# Nanobody substitutions against a putative Se/S carrier protein-like domain

The target was a putative Se/S carrier protein-like domain-containing protein from the Terrabacteria group, possibly just one domain of it: MREKRPALVITFPTTAAAMGCETLCIERGLPGRTIPVPGEVAAGCGLAWKALPSDEELLRGELAAAGIPTEGYTVIDMWEVVR

The starting nanobody: QVQLVESGGGLVQAGGSLRLSCAASGFTVSTGLMAWYRQAPGKQRELVAAIASDGTTAYADFVKGRFTISRGNAKNTVYLQMNSLSVEDTAVYYCATVLLDSSGALVDYWGQGTQVTVSS

Predicted complex (target, then binder):
Amino acid sequence: MREKRPALVITFPTTAAAMGCETLCIERGLPGRTIPVPGEVAAGCGLAWKALPSDEELLRGELAAAGIPTEGYTVIDMWEVVR
Amino acid sequence: QVQLVESGGGLVQAGGSLRLSCAASGFTVSTGLMAWYRQAPGKQRELVAAIASDGTTAYADFVKGRFTISRGNAKNTVYLQMNSLSVEDTAVYYCATVLLDSSGALVDYWGQGTQVTVSS
């Protein structure tokens, strides 16, 4: 069964920033995972971080504190397999 | 000490194939995102392909299905299989990652690069 659910998509100006985000989040147990940039979001470096919309404040704070530049924070509906 | 060492570059005729390797030491390649970039003379360095820790891959649009990034965890190595090469693929190819150091700072690591030259 597939449902559309809101997802936070964080985009980055460079792939180095996207790589830094993944490393930081794995090391600190932060929510989300790396995905290819969805077609609904403007093409950037090709990689994005997907998380829940409720994670936005936490992720903004952690990425800013780590000096990781971001391009945008966008909530879009994405298809997910439920169950 | 973190090191990335690329190999496998060389001269190849258009339509040919090469397999690049990026041997890593000082960290485990499966714990973070690894990427291949390239830089042609007079151009900015550009992403070619990336592989995330969970195996998710991404490719630049110009790759058009010709290249494949993969990991050999037993050899702590990341690969770029390049097929159907054209003269526009001529560049120095670099592998790269970003890691946390002991102070919690993010540090960029790059290999020395390997030259790929595609002749017509």

The site comprised a helical face running from target Thr15 to Arg28, a strand from Arg33 to Pro36, and Gly46, Leu47 and Ile68. Numbering is sequential along each chain and follows no antibody scheme.

All structures and outcomes here were computed, and none came from an assay. Each step was built on, and compared with, the best design so far, the incumbent.

## CDR3 and CDR1 on the helical face

Step 1 was V98L in CDR3, where valine lay against target Met19 and Gly20 and made a backbone hydrogen bond to Thr23. It did essentially nothing to predicted binding and was not kept. The variant could not be placed reliably, so its contacts were unknown.

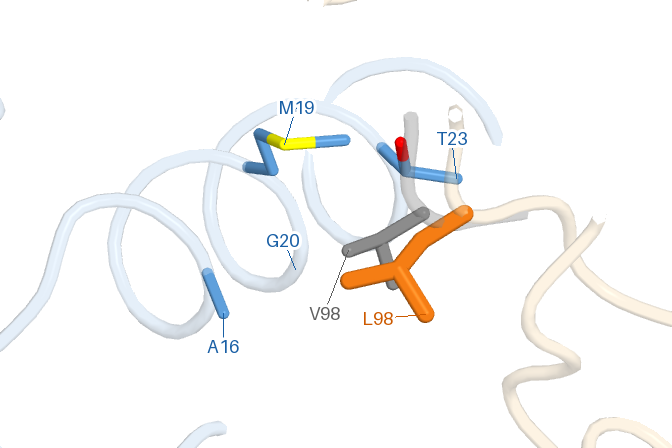
V98L beside target Ala16, Met19, Gly20 and Thr23, with the old side chain gray, the new one orange and target residues blue. In every panel, a dashed line is a polar contact in that particular model; the text counts only contacts that most of the models share.

Step 2, D108E, lengthened a CDR3 aspartate that only grazed target Ala16. Grafting it on greatly improved the modelled grip, and the variant became the incumbent. Glutamate also only grazed Ala16, so the contacts did not explain the gain.

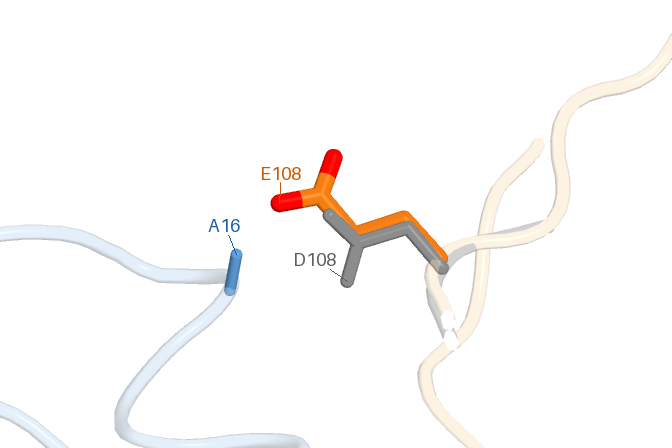
D108E beside target Ala16.

Step 3 was L33P in CDR1. The leucine touched target Met19 and Leu47, and its backbone hydrogen-bonded to Glu22. With proline in place, predicted engagement was far better, and the substitution was carried forward. Proline sat against Met19 and Glu22, while the backbone bond disappeared, as did a salt bridge from binder Asp54 to target Arg33. A compact residue may have fitted the helix well enough to outweigh both losses.

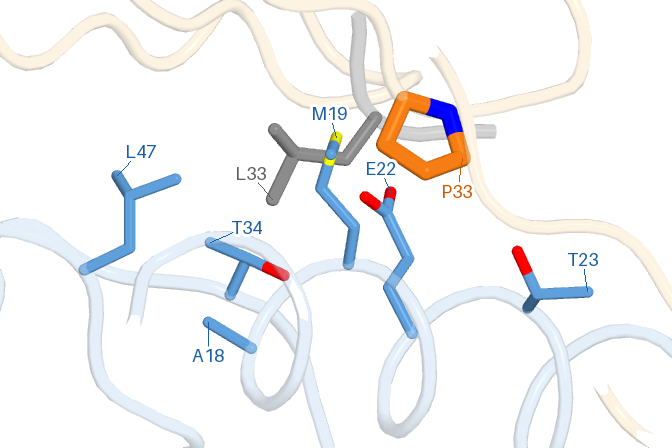
L33P among target Met19, Glu22 and Leu47.

Step 4, L100Y, replaced a CDR3 leucine resting on target Leu24 and Glu27. The result was predicted to be a far poorer binder than the incumbent. Tyrosine kept both partners and added Thr23, so no lost contact accounted for the drop; perhaps its rigid ring suited this surface less well.

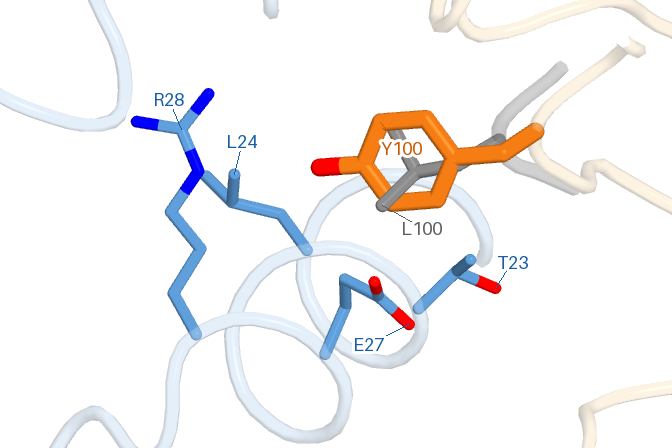
L100Y with target Thr23, Leu24, Glu27 and Arg28.

## CDR1 and CDR2 around target Met19 and Glu22

Step 5 was P33F/A52K. Binder Pro33 contacted target Met19 and Glu22, and Ala52 in CDR2 contacted target Thr34. Computed binding was far weaker than the incumbent's. The nanobody docked differently, with Phe33 on target Pro36, Gly46 and Leu47, and Lys52 just brushing Gly44 and Gly46. Either larger side chain could have dislodged it.

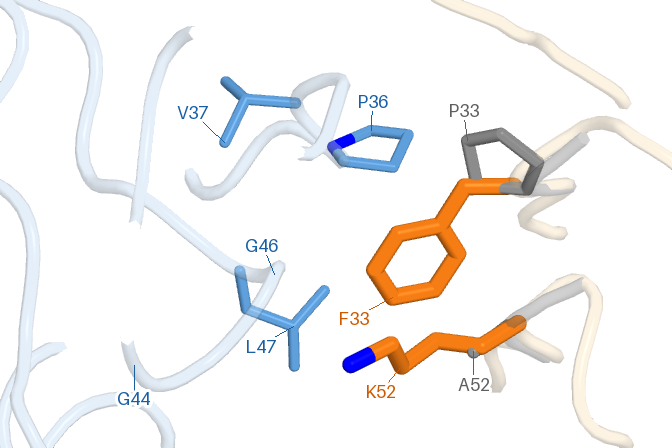
P33F/A52K near target Pro36, Gly44, Gly46 and Leu47, with the old binder laid onto the new pose.

Step 6, S53Y, changed a CDR2 serine that hydrogen-bonded to target Glu22 through both backbone and side chain. Predicted binding hardly moved, and the incumbent stayed. Tyrosine kept the backbone bond and leaned on Glu22 and Ile26, while binder Pro33 lost its Glu22 contact. The new packing plausibly offset the missing side-chain bond.

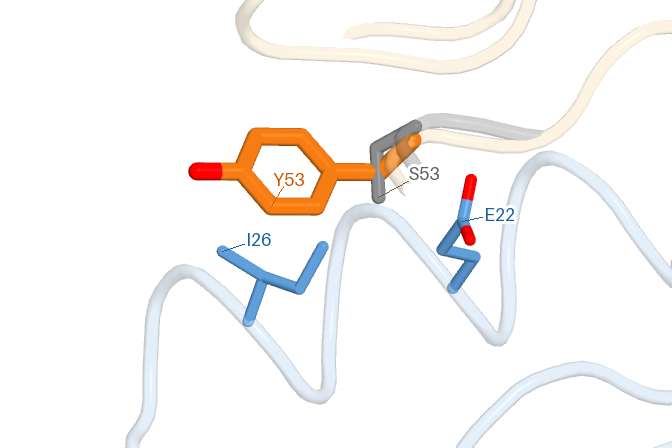
S53Y with target Glu22 and Ile26.

Step 7, P33A, removed the proline ring that lay against target Met19 and Glu22. This left the modelled grip about unchanged, and proline was retained. Alanine touched Met19 and made a backbone hydrogen bond to Glu22, which suggested that small size mattered more than the ring itself.

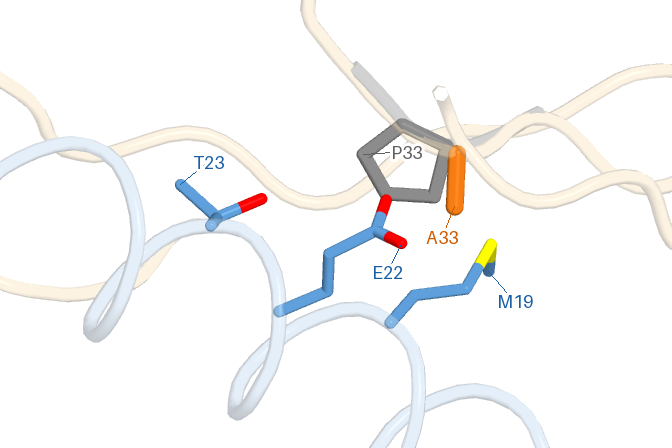
P33A with target Met19, Glu22 and Thr23.

Step 8 was A35V, at a CDR1 alanine touching target Met19. With valine in place, the target was predicted to be engaged about as well as before, so alanine stayed. Valine reached Thr15 as well as Met19. Binder Tyr37 replaced binder Leu47 on target Thr15, and binder Ala50 met target Leu47, but binder Thr56 and Ala58 lost target Ile35 and Gly46, respectively. The gains and losses apparently cancelled.

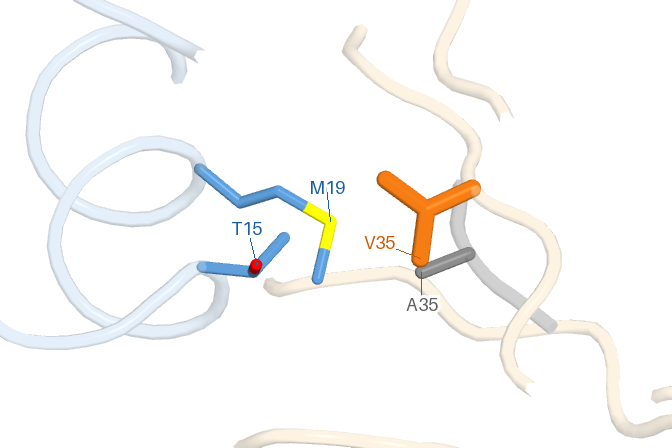
A35V with target Thr15 and Met19.

Step 9, P33Y, put a phenol ring where proline met target Met19 and Glu22. This variant was expected to be a far poorer binder. No dependable pose emerged, so crowding against the helix was only a plausible guess.

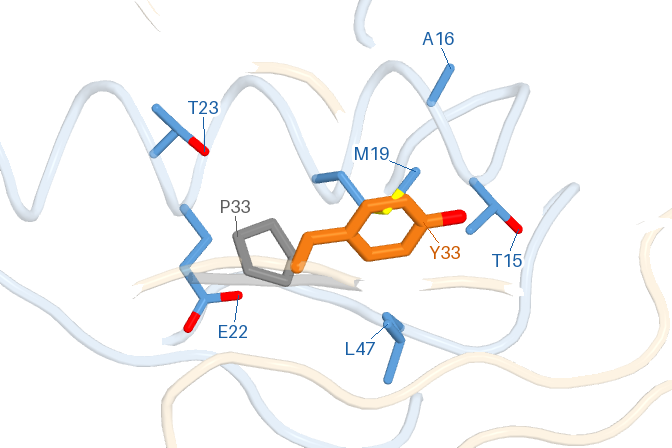
P33Y laid onto the earlier design's pose, near target Met19, Glu22, Thr23 and Leu47.

## CDR3 and CDR1 around target Met19 and Thr23

Step 10 was T97F/L99N in CDR3, where Thr97 lightly touched target Met19 and Leu99 lightly touched Thr23. Predicted binding was far weaker than the incumbent's. Phe97 found no consistent partner, Asn99 skimmed Thr23 and Glu27, and binder Leu106 lost target Thr23. The old residues may have supported the loop's shape, though their roles could not be separated.

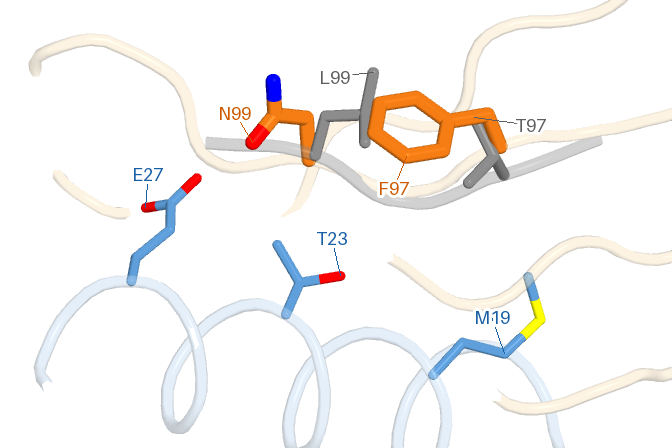
T97F/L99N with target Met19, Thr23 and Glu27.

Step 11, P33W, exchanged the proline on target Met19 and Glu22 for tryptophan. It sharply reduced computed binding. The complex was too uncertain to read contacts from, but the result fitted the idea of limited room at this position.

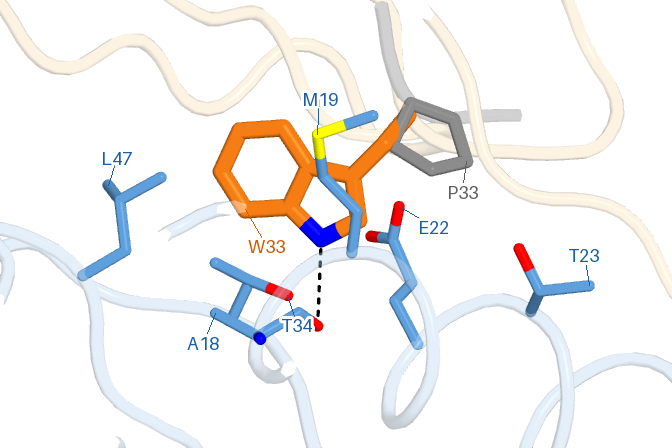
P33W among target Ala18, Met19, Glu22 and Leu47.

Step 12, P33W/L100H, changed both the proline on target Met19 and Glu22 and the leucine on Leu24 and Glu27. Grafting the pair onto the incumbent greatly loosened the predicted grip, again without a trustworthy pose. Since P33W alone had already caused a large drop, this said little about histidine.

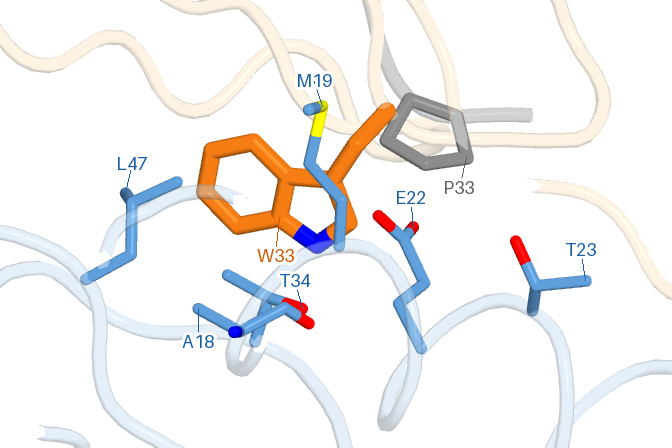
P33W from the paired variant, laid onto the earlier design's pose near target Met19, Glu22 and Leu47.

Step 13 was A96G, at the base of CDR3, where alanine only just reached target Met19. With glycine in place, modelled engagement was worse. The marginal contact persisted, leaving no clear explanation at the interface; glycine may have made the loop's base too flexible.

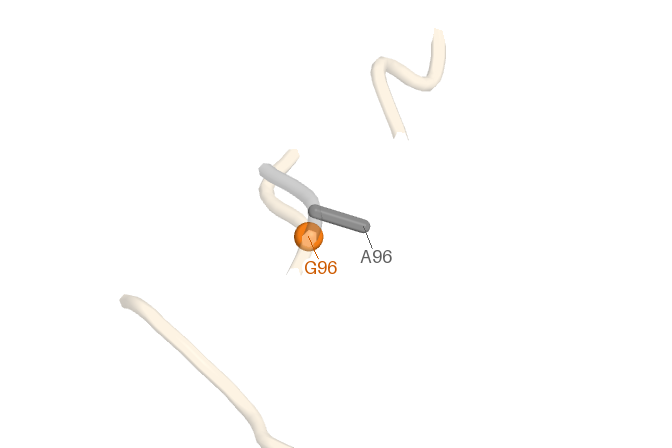
A96G, with no target residue close enough to be drawn.

Step 14, A96L, enlarged that same alanine at the fringe of target Met19. The variant was predicted to be on par with the incumbent and was not adopted. Leucine made fuller contact with Met19, so the position seemed to tolerate more than a methyl group without rewarding it.

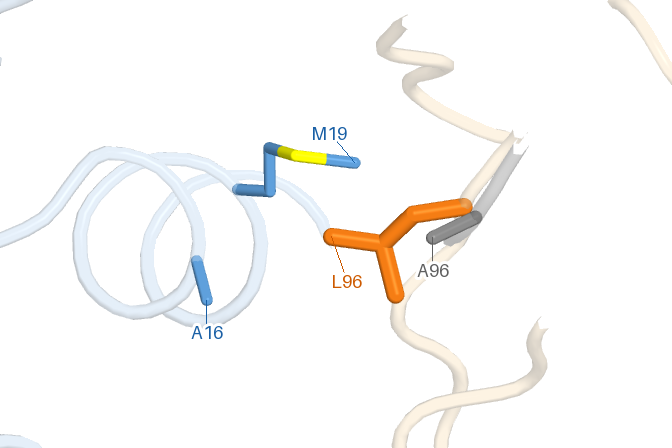
A96L with target Ala16 and Met19.

Step 15 was V98W. In the incumbent, the valine covered target Ala16, Met19 and Gly20, with a backbone hydrogen bond to Thr23. The variant's computed binding was weaker. Tryptophan kept all but Gly20, while binder Ala35 lost target Met19 and binder Leu106 lost target Ile68. Glycine lets a partner approach a helix closely, and the indole may have propped the surfaces apart.

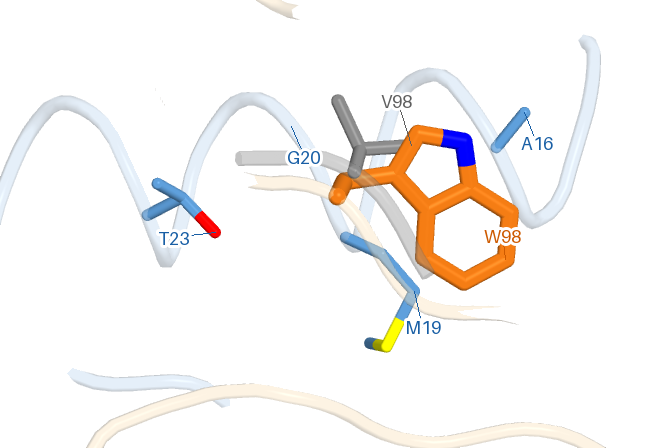
V98W with target Ala16, Met19, Gly20 and Thr23.

## Across the helix and the neighbouring strands

Step 16 was P33H/T56Y. The proline lay on target Met19 and Glu22, and Thr56 in CDR2 lay on target Ile35 and Pro36. The pair cut predicted binding severely, and the pose was unresolved. Histidine fitted the pattern of aromatic rings at binder position 33, although Tyr56 could also have contributed.

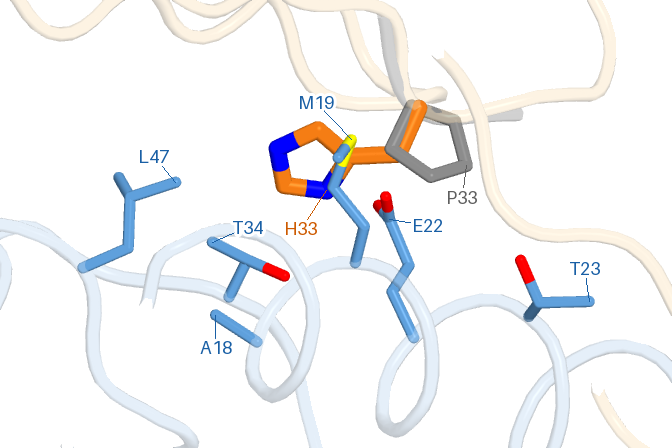
P33H among target Met19, Glu22, Thr34 and Leu47.

Step 17, P33R, placed a positive charge where proline contacted target Met19 and Glu22. It loosened the modelled grip. Arginine nevertheless touched Met19, Glu22 and Thr23, forming a salt bridge with Glu22 and a hydrogen bond to Thr23. Those bonds perhaps repaid only part of the cost of confining a long, charged side chain.

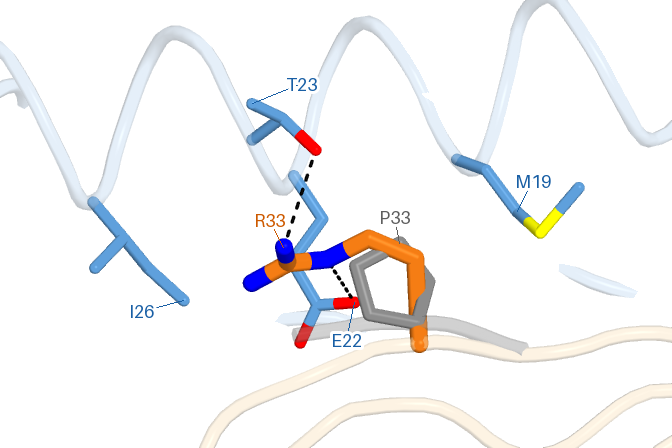
P33R with target Met19, Glu22, Thr23 and Ile26.

Step 18 was A58Q/V98T. Ala58 in CDR2 rested on target Gly46 and Leu47, and Val98 on Ala16, Met19 and Gly20, with its backbone bonded to Thr23. With both substitutions in place, predicted engagement was worse. Glutamine kept alanine's partners, while threonine lost only Ala16. Adding polar groups to nonpolar contacts was a likely cost, but neither substitution was tested alone.

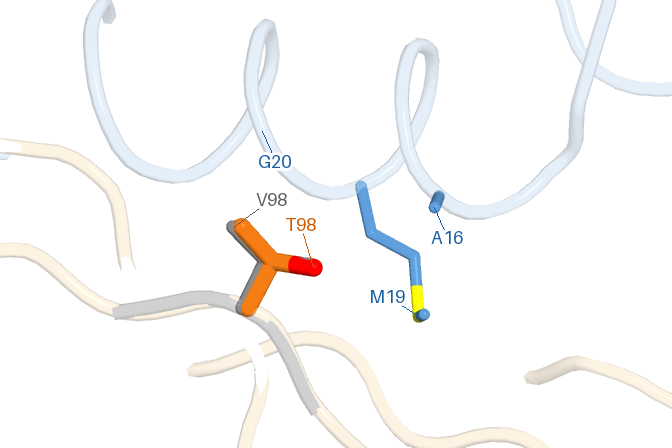
V98T with target Ala16, Met19 and Gly20.

Step 19 was D54N/T56I in CDR2. Asp54 made only glancing contact with target Glu22, Arg33 and Thr34, while Thr56 sat on Ile35 and Pro36. The variant was predicted to be a better binder and became the incumbent. Asn54 hydrogen-bonded to the backbone of target Thr34, and Ile56 spanned Thr34, Ile35 and Pro36. The new bond, the removal of a negative charge near Glu22 or the broader packing could each have helped, so the credit belonged to the pair.

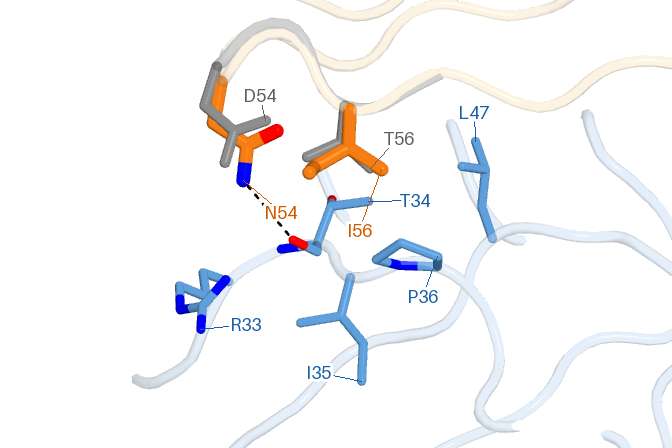
D54N/T56I with target Arg33, Thr34, Ile35 and Pro36.

## The whole interface

The best design overall carried L33P/D54N/T56I/D108E: QVQLVESGGGLVQAGGSLRLSCAASGFTVSTGPMAWYRQAPGKQRELVAAIASNGITAYADFVKGRFTISRGNAKNTVYLQMNSLSVEDTAVYYCATVLLDSSGALVEYWGQGTQVTVSS

It was predicted to bind far better than the start, and its interface was modelled with confidence.

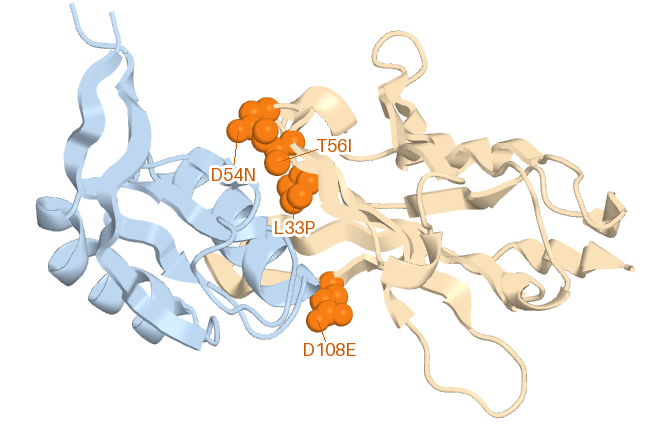
The final complex, with the target pale blue, the binder pale orange and side chains that differ from the start as orange spheres.

The predictions favored compact, nonpolar side chains around target Met19 and Gly20: proline or alanine at binder position 33, alanine or valine at 35, and valine at 98, where leucine tied but had an uncertain pose. Further along, binder Leu100 covered target Leu24 and Glu27, and Leu106 covered Gly20, Thr23 and Ile68. Hydrogen bonds ran from binder Ser53 to target Glu22 and from the backbone of binder Gly104 to target Arg28.

Along the target's Thr34 to Pro36 strand, the favored combination was a neutral hydrogen-bonding residue at binder position 54 with a branched hydrophobic one at 56, flanked by Ala52 and Ala58. Glutamate was strongly preferred to aspartate at 108, for no visible reason.

The predictions argued against aromatic residues or arginine at binder position 33, tryptophan at 98, tyrosine at 100 and glycine at 96, and against T97F/L99N and A58Q/V98T as pairs. On this helix, they favored a close fit over extra contacts from a bigger side chain.